# Designing a minibinder against a glutathione S-transferase

A phenylalanine juts from one helix of this glutathione S-transferase from Gammaproteobacteria, offering an aromatic surface in a site rich in acidic side chains. The binder is a 64-residue miniprotein with two helices and a short tail.

Target sequence: MTELTLVIGNQNYSSWSLRPWLFLAHHAIPFKTKKVSLFTDSMERDLAVHFSDNKVPILIDEDLEVWDSLAILEYLVERFPETRGWPEERSARAVARSVCAEMHSGFFGMRGELPMNCRRRFPGFEPGPEAQRDIDRVLGLWRFCRERYGASGPWLFGEFSAADCMYAPVVMRLLSYEIPLDTVSTVYARTLFESPAMQQWVKAGAGEAEVIDEDEADWPSVPF

Starting binder: MKTQAEWREDILEVKLPAAKVRLAKAEVVARSGTEAGRKELEKAERYLRQVKKMLVRNKRSPII

Structure prediction before any mutation:
Amino acid sequence: MTELTLVIGNQNYSSWSLRPWLFLAHHAIPFKTKKVSLFTDSMERDLAVHFSDNKVPILIDEDLEVWDSLAILEYLVERFPETRGWPEERSARAVARSVCAEMHSGFFGMRGELPMNCRRRFPGFEPGPEAQRDIDRVLGLWRFCRERYGASGPWLFGEFSAADCMYAPVVMRLLSYEIPLDTVSTVYARTLFESPAMQQWVKAGAGEAEVIDEDEADWPSVPF
Amino acid sequence: MKTQAEWREDILEVKLPAAKVRLAKAEVVARSGTEAGRKELEKAERYLRQVKKMLVRNKRSPII
């Protein structure tokens, strides 16, 4: 019996929806998915009953609605403490929250130039200087976290956490646009991309027929 | 670190005008018929389309 519903957008494009979805799927927490078609009249009608300002994702837990992808992750960690959804050690946990907050509120060059796409790859894509600065920062953060806090396992802070959920859309972007990665970042990106829950999302997103032209990079592309 | 509003302003005031200037120059050069001129025209047209899409995506923050 499912008690949770996650309202998401198109899986090929919706980076914010992927974040809490990945947490639920990775931990095998039962939930229902309600999918809306982004930027359509039906999206406006479907979301009119929610206090999310026409945004996805939305988590529904009985009578409670939680919106904003980072707020949903924090709620899920508290609701399901057995997931150990933040690092247990205080300093690791503080850094995990810091890199999540930075992802939540920044990297607009990378986000704007490299829209998430599960079905296409963009060989030879050339990021502009602002996107490249953001990419370099992300890779630096990944190396720092992996080197300082990663000894217990292959995830960003060793064990799977909300930080991996926050950066999962970035892994998808960097792989789709074939961005050169250092060795540490390559191993991390492959860990996340090849995980069963992430593959489930990628396959579903790649299979979606709906195309949002404004979120397709204007660059020669091939199937992922 | 730029905010979403600062990114929108940069697109409108810096990137879009530069893309239009680049395209105008590329159109003149392409009239000569060289392969280099044709490749630059294609790149300038692509970049202008990319900049216009970046503006739309900035407005549609739920996907970004």
């Amino acid at each position: 019996m499912t008690e949770l519903t996650l309202v998401i957008g198109n899986q090929n494009y919706s980076s914010w929806s992927l974040r809490p979805w990945l947490f639920l799927a990775h931990h095998a927490i039962p939930f229902k998915t309600k999918k809306v078609s982004l930027f359509t009249d039906s999206m406006e009608r479907d979301l009119a009953v929610h206090f999310s300002d026409n945004k996805v994702p939305i988590l529904i837990d009985e009578d409670l609605e939680v919106w904003d992808s980072l707020a949903i992750l924090e709620y899920l960690v508290e609701r399901f403490p057995e997931t150990r959804g933040w690092p247990e050690e205080r300093s690791a946990r503080a850094v995990a929250r810091s890199v999540c907050a930075e992802m939540h509120s920044g990297f607009f060059g990378m986000r704007g130039e490299l829209p998430m796409n599960c079905r296409r790859r963009f060989p030879g894509f050339e990021p502009g200087p602002e996107a490249q600065r953001d990419i370099d920062r992300v890779l630096g953060l990944w190396r720092f976290c992996r080197e300082r806090y990663g000894a217990s396992g292959p995830w960003l802070f060793g064990e799977f956490s909300a930080a991996d959920c926050m950066y999962a859309p970035v892994v998808m972007r960097l792989l789709s646009y074939e961005i050169p990665l250092d060795t540490v970042s390559t191993v991390y990106a492959r860990t996340l991309f090849e995980s069963p829950a992430m593959q489930q999302w990628v396959k579903a997103g790649a299979g979606e027929a709906e195309v949002i032209d404004e979120d397709e990079a204007d660059w020669p592309s091939v199937p992922f | 670190m730029k905010t979403q509003a600062e990114w929108r302003e940069d697109i409108l005031e810096v990137k879009l005008p530069a893309a239009k200037v680049r395209l105008a120059k590329a159109e003149v050069v392409a009239r000569s018929g060289t392969e280099a001129g044709r490749k630059e025209l294609e790149k300038a047209e692509r970049y202008l389309r990319q900049v216009k899409k970046m503006l739309v995506r900035n407005k549609r923050s739920p996907i970004i």

All structures and effects here are computed, with outcomes drawn from comparisons of predicted interfaces rather than from measurements.

The phenylalanine is target Phe108, which lies near the binder's first helix along with target Glu130. The second helix faces an acidic target loop running from Asp213 to Asp218, and the tail reaches target Leu38, Phe39 and Lys55. Substitutions always refer to the binder. Each variant is made from and compared with the running best, initially the starting binder.

## The helices and the acidic surface

Problem: What happens with p.Lys15Glu in the first helix and p.Arg57Lys in the second?

Solution: The pair is predicted to be strongly deleterious, and the variant cannot be placed reliably. Lys15 forms a salt bridge with target Glu130, which glutamate would probably repel. Arg57 hydrogen-bonds to the backbone of target Gly112 and Glu214; lysine keeps the charge but lacks the branched guanidinium group. Either change could be responsible.

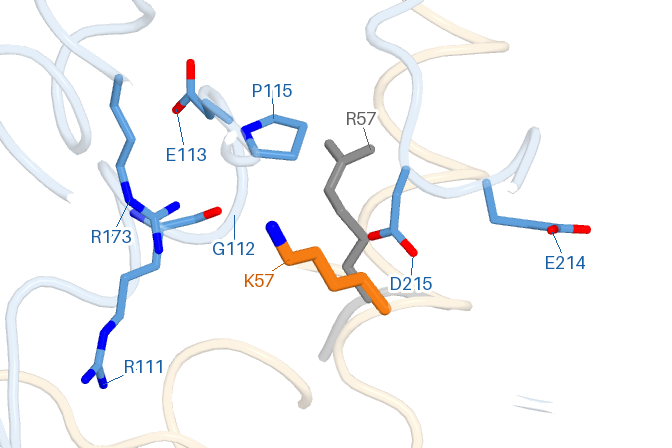
p.Arg57Lys overlaid on the earlier pose near target Gly112, Pro115 and Glu214, with the old side chain gray, the new one orange and target residues blue. Here and below, any dashes link polar atoms that lie close in one sampled model; the text counts only contacts that most of the models share.

Problem: How do p.Arg46Gln, p.Gln50Met and p.Met54Ser in the second helix fare alongside p.Ile63Val in the tail?

Solution: They are predicted to be very harmful, leaving the binding mode uncertain. Originally, Arg46 rests on target Asp218 and Trp219, Gln50 hydrogen-bonds to the Asp218 backbone, Met54 meets target Glu113, and Ile63 touches target Leu38 and Phe39. Methionine cannot donate that hydrogen bond and the other replacements are smaller, so losses may accumulate.

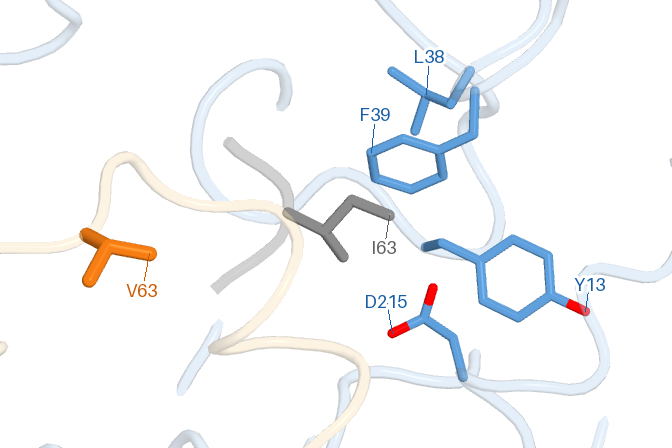
p.Ile63Val overlaid on the earlier pose beside target Leu38 and Phe39.

Problem: What follows from p.Trp7Thr in the first helix and p.Arg49Tyr in the second?

Solution: A strongly deleterious effect is predicted, with no dependable pose. Trp7 covers target Phe108, Gly109 and Glu130, a patch probably too broad for threonine. Tyrosine also lacks the charge that pairs Arg49 with target Asp218.

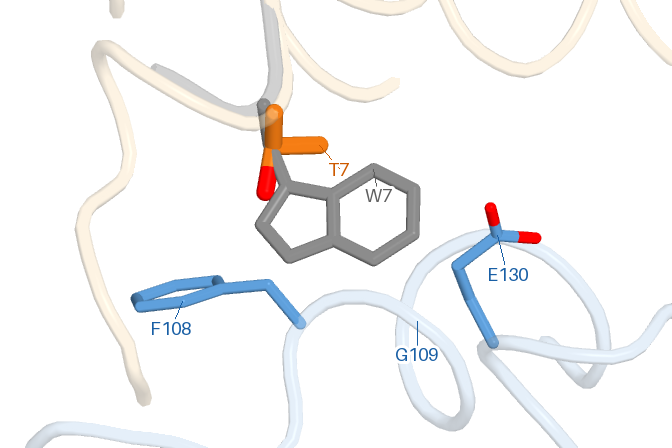
p.Trp7Thr overlaid on the earlier pose beside target Phe108, Gly109 and Glu130.

Problem: What is the effect of p.Arg49Leu and p.Lys53Tyr, one turn apart on the second helix?

Solution: The variant is predicted to be plainly harmful, and its position on the target is unresolved. Besides the Arg49 salt bridge, it gives up Lys53, which hydrogen-bonds to the backbone of target Asp213 and Glu216. Removing positive charge opposite an acidic loop is a plausible cause.

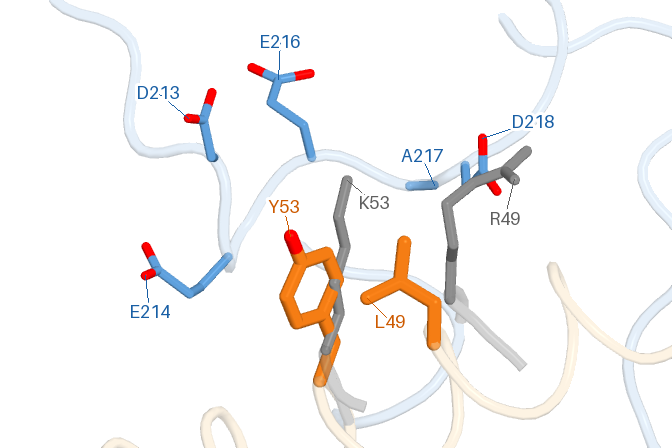
p.Lys53Tyr and p.Arg49Leu with target Asp213, Glu214, Glu216 and Asp218.

## The first helix, the tail and their surroundings

Problem: How does the design respond to p.Trp7Phe in the first helix and p.Ile63His in the tail?

Solution: The pair is predicted to be strongly beneficial and becomes the running best. Phe7 keeps tryptophan's contacts with target Phe108, Gly109 and Glu130, suggesting that a smaller ring suffices. His63 stays on target Phe39 and trades Leu38 for Lys55. Elsewhere, binder Lys53 gains a salt bridge to target Asp218. Neither substitution can take the credit alone.

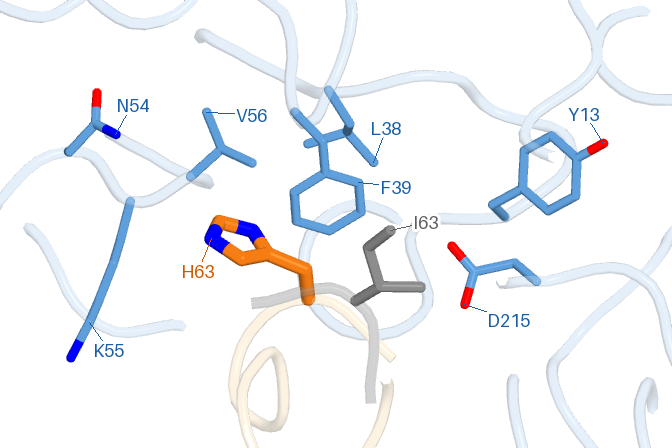
p.Ile63His among target Leu38, Phe39, Asn54 and Lys55.

Problem: What do p.Asp10Val in the first helix and p.Pro62Asp in the tail do?

Solution: They are predicted to be plainly helpful, and both carry forward. Asp10 sits close to the like charge of target Glu130, whereas valine packs against it, probably relieving repulsion. Binder Lys15 adds a salt bridge to target Glu113, although Lys2 loses one to Glu130. The tail offers little explanation: Asp62 only grazes target Trp16, which proline contacts closely, and His63 leaves target Lys55.

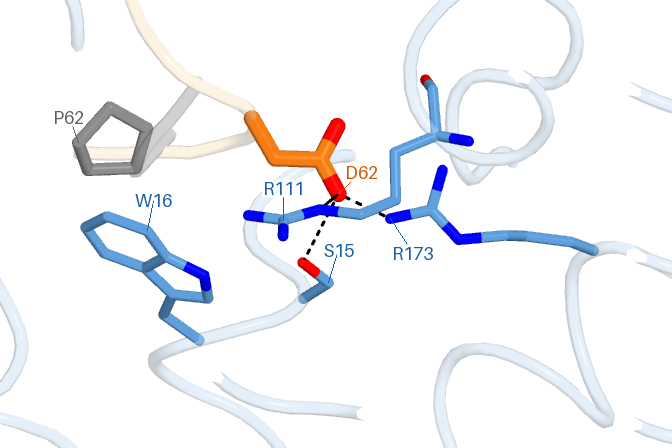
p.Pro62Asp near target Ser15, Trp16 and Arg111, with the old binder overlaid on the new pose.

Problem: How do p.Thr3Ser near the N-terminus and p.Lys53Val in the second helix fare?

Solution: This variant is predicted to be strongly deleterious. Position 3 only brushes target Phe108 in either form. Valine at 53, however, loses lysine's backbone hydrogen bonds and its salt bridges to target Asp213 and Asp218, retaining just the contact with Glu214. That makes it the likelier cause.

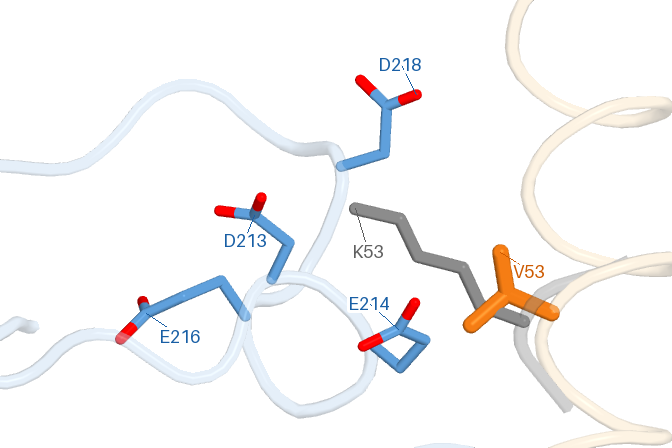
p.Lys53Val facing target Asp213, Glu214, Glu216 and Asp218.

Problem: What comes of p.Met54Phe in the second helix and p.His63Phe in the tail?

Solution: The pair is predicted to be neutral, so the running best stands. Phe54 meets target Glu113 as methionine does. Phe63 settles against target Lys55, replacing histidine's glancing contacts, and binder Arg60 gains a salt bridge to target Asp215. These additions bring no evident net gain.

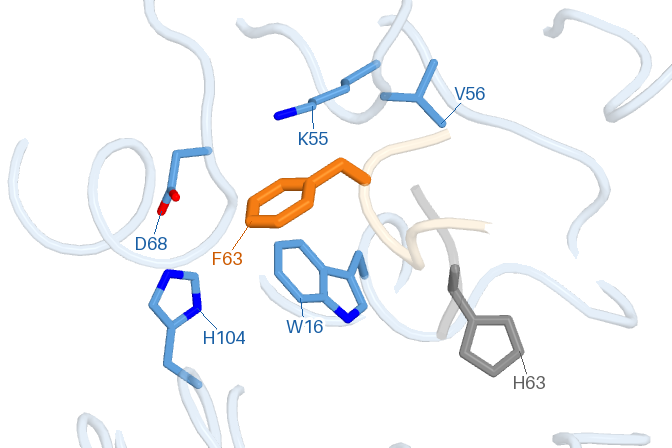
p.His63Phe near target Trp16, Lys55 and Val56, with the old binder overlaid on the new pose.

Problem: What happens when the first helix receives p.Gln4Glu and p.Phe7Arg?

Solution: The change is predicted to be very harmful, and no trustworthy complex emerges. Gln4 and Phe7 both lie against target Phe108. Although arginine might seem suited to the nearby target Glu113 and Glu130, it probably replaces the ring's packing poorly. Glu4 also adds negative charge to an acidic neighborhood.

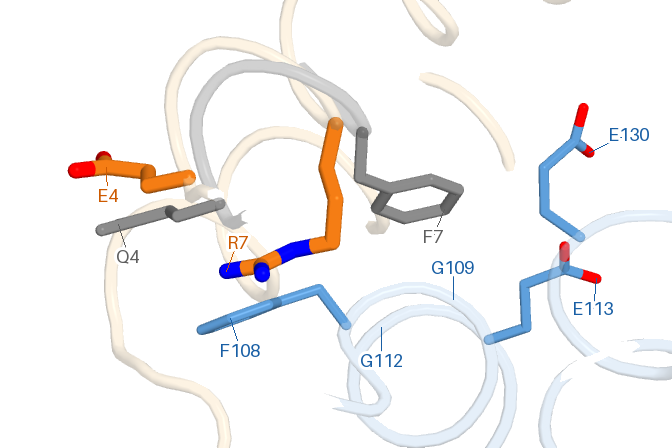
p.Phe7Arg and p.Gln4Glu overlaid on the earlier pose near target Phe108, Glu113 and Glu130.

## The binder's basic side chains and their neighbors

Problem: What is the combined effect of p.Lys15Leu, p.Arg49Ile and p.Arg57Ala in the helices and p.Asp62Arg in the tail?

Solution: It is predicted to be strongly deleterious, and the binder adopts a different pose. The salt bridges from Lys15 and Arg49 disappear, as do Arg57's backbone hydrogen bonds, and none of their replacements holds a consistent contact. Arg62 merely skims target Gly112. The lost polar contacts probably help set the binder's orientation.

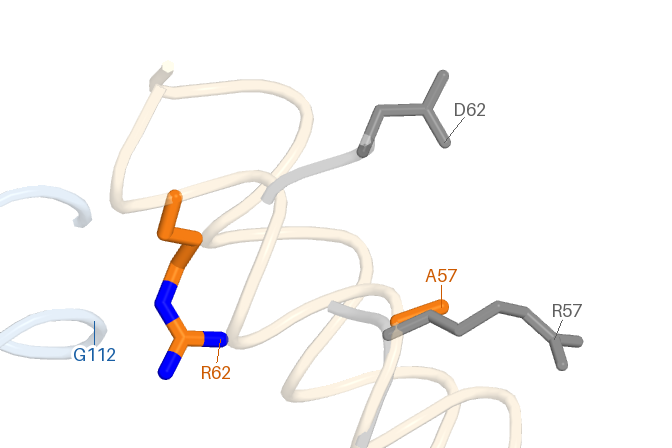
p.Arg57Ala and p.Asp62Arg with target Gly112, the old binder overlaid on the new pose.

Problem: How does p.Lys15Leu in the first helix fare when paired with p.His63Tyr in the tail?

Solution: The pair is predicted to be plainly harmful. Tyr63 packs on target Leu38, Phe39, Asn54 and Lys55 and hydrogen-bonds to the Asn54 backbone. Yet Leu15 loses the salt bridges to target Glu113 and Glu130, while binder Gln50 and Lys53 lose polar contacts with target Asp218. These losses appear to outweigh the closer tail packing.

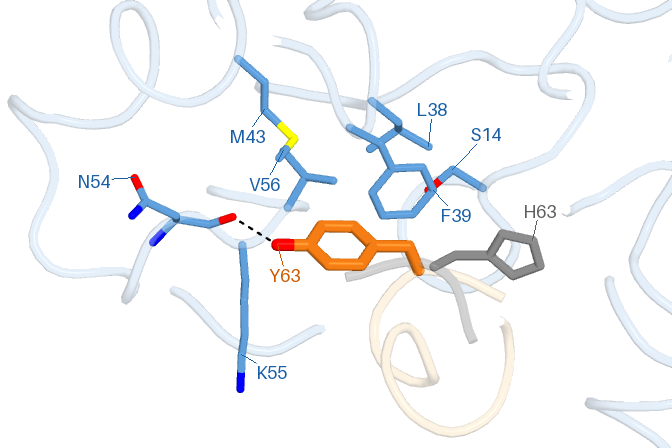
p.His63Tyr among target Leu38, Phe39, Asn54 and Lys55.

Problem: What results from p.Lys53Glu and p.Arg57Phe in the second helix?

Solution: A strongly deleterious effect is predicted, without a credible pose. Glu53 would put negative charge where lysine pairs with target Asp213 and Asp218. Phe57 cannot supply arginine's hydrogen bonds to the backbone of target Gly112 and Glu214. Both probably suit this surface poorly.

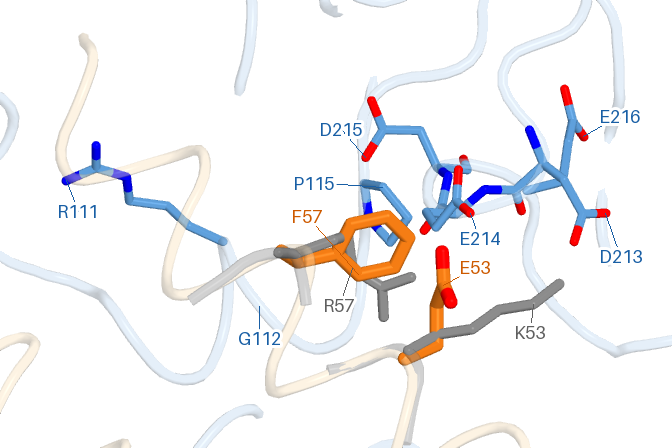
p.Lys53Glu and p.Arg57Phe overlaid on the earlier pose near target Gly112, Asp213 and Glu214.

Problem: What do p.Met1Phe at the N-terminus and p.Arg60Trp late in the second helix do?

Solution: They are predicted to be plainly deleterious. Trp60 keeps touching target Phe39 and Glu214 and adds Ile212 and Asp215, but forfeits the Glu214 salt bridge. Phe1 retains contact with target Glu130 while losing Met1's packing on Phe108 and its backbone hydrogen bonds. Either loss could matter.

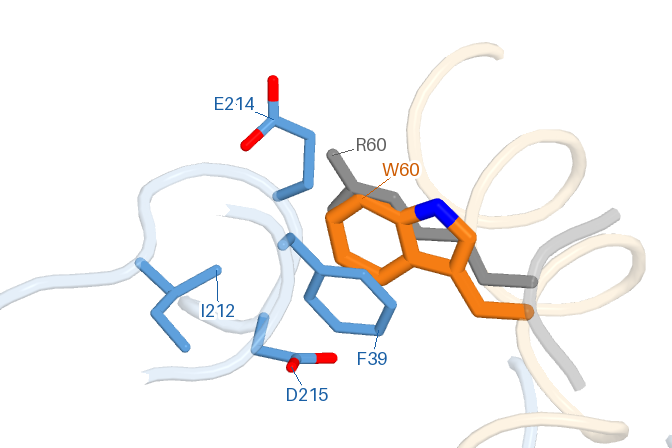
p.Arg60Trp with target Phe39, Ile212, Glu214 and Asp215.

## The helix faces opposite Phe108, Glu130 and the acidic loop

Problem: How do p.Gln4Arg and p.Val14Arg in the first helix fare with p.Glu35Pro and p.Ser61Ala in the second?

Solution: The set is predicted to be plainly beneficial, and all four enter the running best. Arg14 forms a salt bridge with target Glu130, where valine has no lasting contact. Arg4 stays on target Phe108. Unlike serine, which grazes target Trp16, Ala61 packs on Phe108 and hydrogen-bonds through its backbone to target Arg111. Position 35 remains outside the interface, and binder Ile64 gains contacts with target Tyr13 and Ser14. Better charge matching and packing may both contribute.

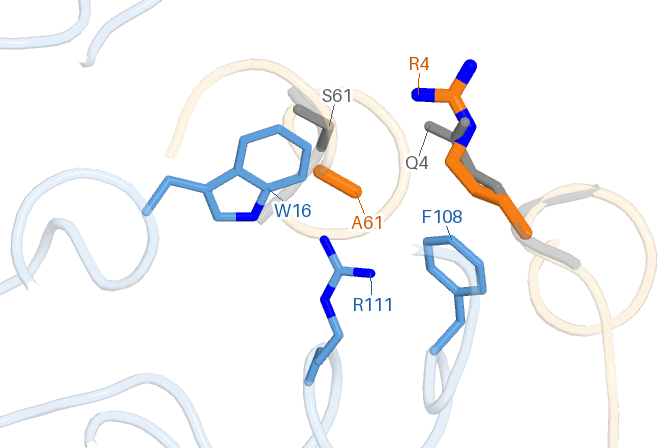
p.Ser61Ala and p.Gln4Arg with target Trp16, Phe108 and Arg111.

Problem: What is the effect of p.Lys53His and p.Arg60His in the second helix?

Solution: The variant is predicted to be plainly harmful. His53 hydrogen-bonds to target Asp218 but loses lysine's salt bridges and backbone hydrogen bonds. His60 keeps target Phe39 and loses Glu214. Being shorter and mostly uncharged, histidine probably cannot serve these acidic partners as well.

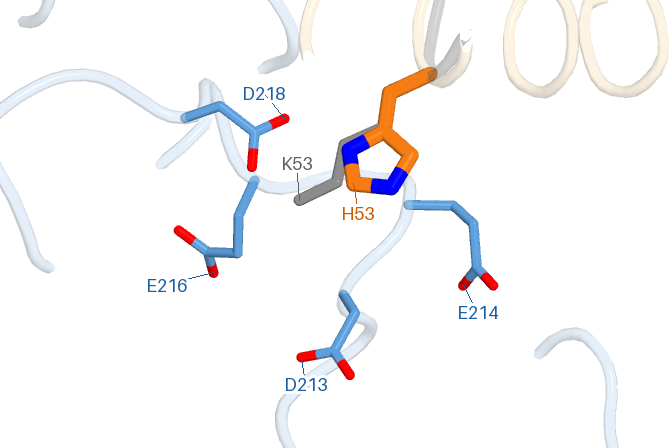
p.Lys53His facing target Asp213, Glu214, Glu216 and Asp218.

Problem: What follows from p.Phe7Leu and p.Lys15Pro in the first helix together with p.Lys53His and p.Arg57Tyr in the second?

Solution: They are predicted to be strongly deleterious, and the pose becomes unreliable. The variant removes the ring against target Phe108, the lysine pairing with target Glu113 and Glu130, and basic side chains facing the acidic loop. Proline may also distort the helix. The individual effects cannot be separated.

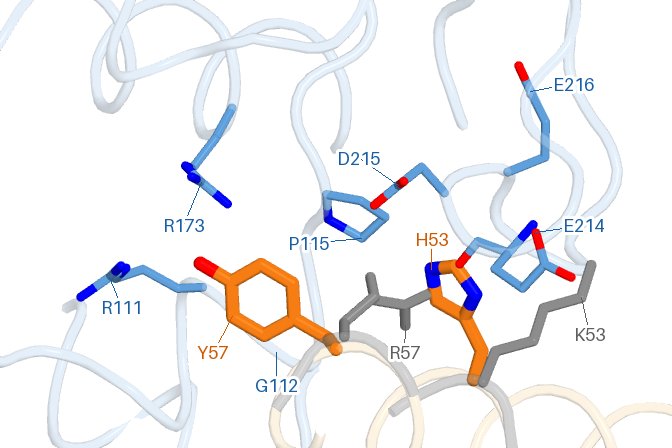
p.Lys53His and p.Arg57Tyr overlaid on the earlier pose near target Gly112, Glu214 and Glu216.

Problem: How does the design respond to p.Arg14Leu in the first helix and p.Lys53Pro in the second?

Solution: The pair is predicted to be very harmful, with no well-defined complex. Leucine cannot keep Arg14's salt bridge to target Glu130. Proline lacks Lys53's reach and charge for target Asp213 and Asp218, and may kink the helix.

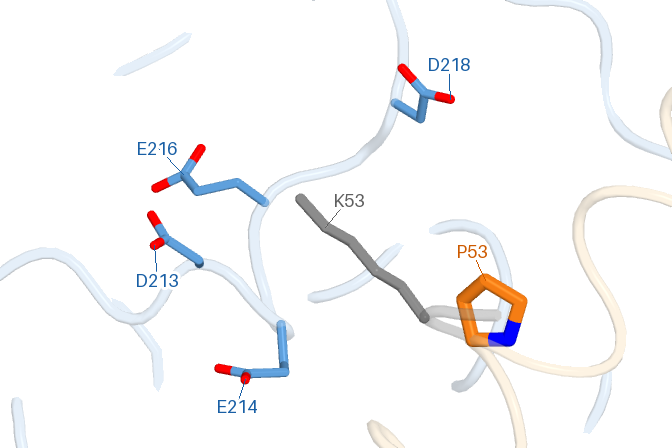
p.Lys53Pro with target Asp213, Glu214, Glu216 and Asp218.

## What the target wants from a binder

The overall best design carries p.Gln4Arg, p.Trp7Phe, p.Asp10Val, p.Val14Arg, p.Glu35Pro, p.Ser61Ala, p.Pro62Asp and p.Ile63His. Together they are predicted to be strongly beneficial relative to the start, and the interface is modelled with confidence.

Final binder: MKTRAEFREVILERKLPAAKVRLAKAEVVARSGTPAGRKELEKAERYLRQVKKMLVRNKRADHI

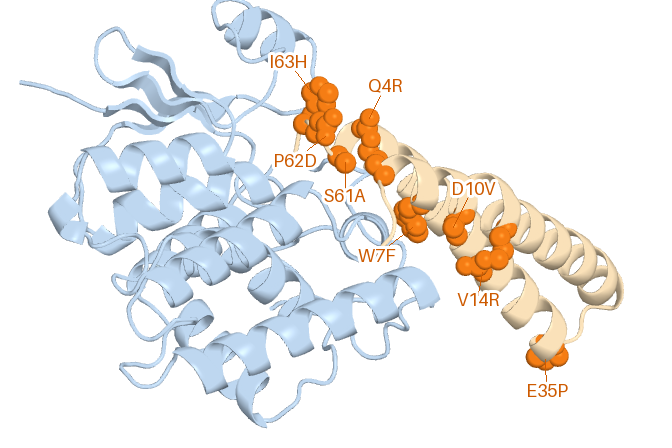
The final complex, with the target pale blue, the binder pale orange and side chains that differ from the start as orange spheres.

Because every variant combines substitutions, preferences at single positions are inferences. The predictions favor long, basic side chains on the second helix: Lys53 for target Asp213 and Asp218, Arg57 for the backbone of target Gly112 and Glu214, Arg49 for Asp218, and Arg60 for Glu214.

On the first helix, they favor an aromatic ring at position 7 against target Phe108, with Arg4 and the second helix's Ala61 also packing there. Around target Glu130, they favor uncharged Val10 and basic Arg14 and Lys15. The tail appears more tolerant, accepting histidine or phenylalanine at 63 near target Lys55.

The changes to avoid, on these predictions, are acidic side chains facing the target's carboxylates, proline within the contacting stretches of helix, loss of the ring at 7, and trading a salt bridge for extra bulk.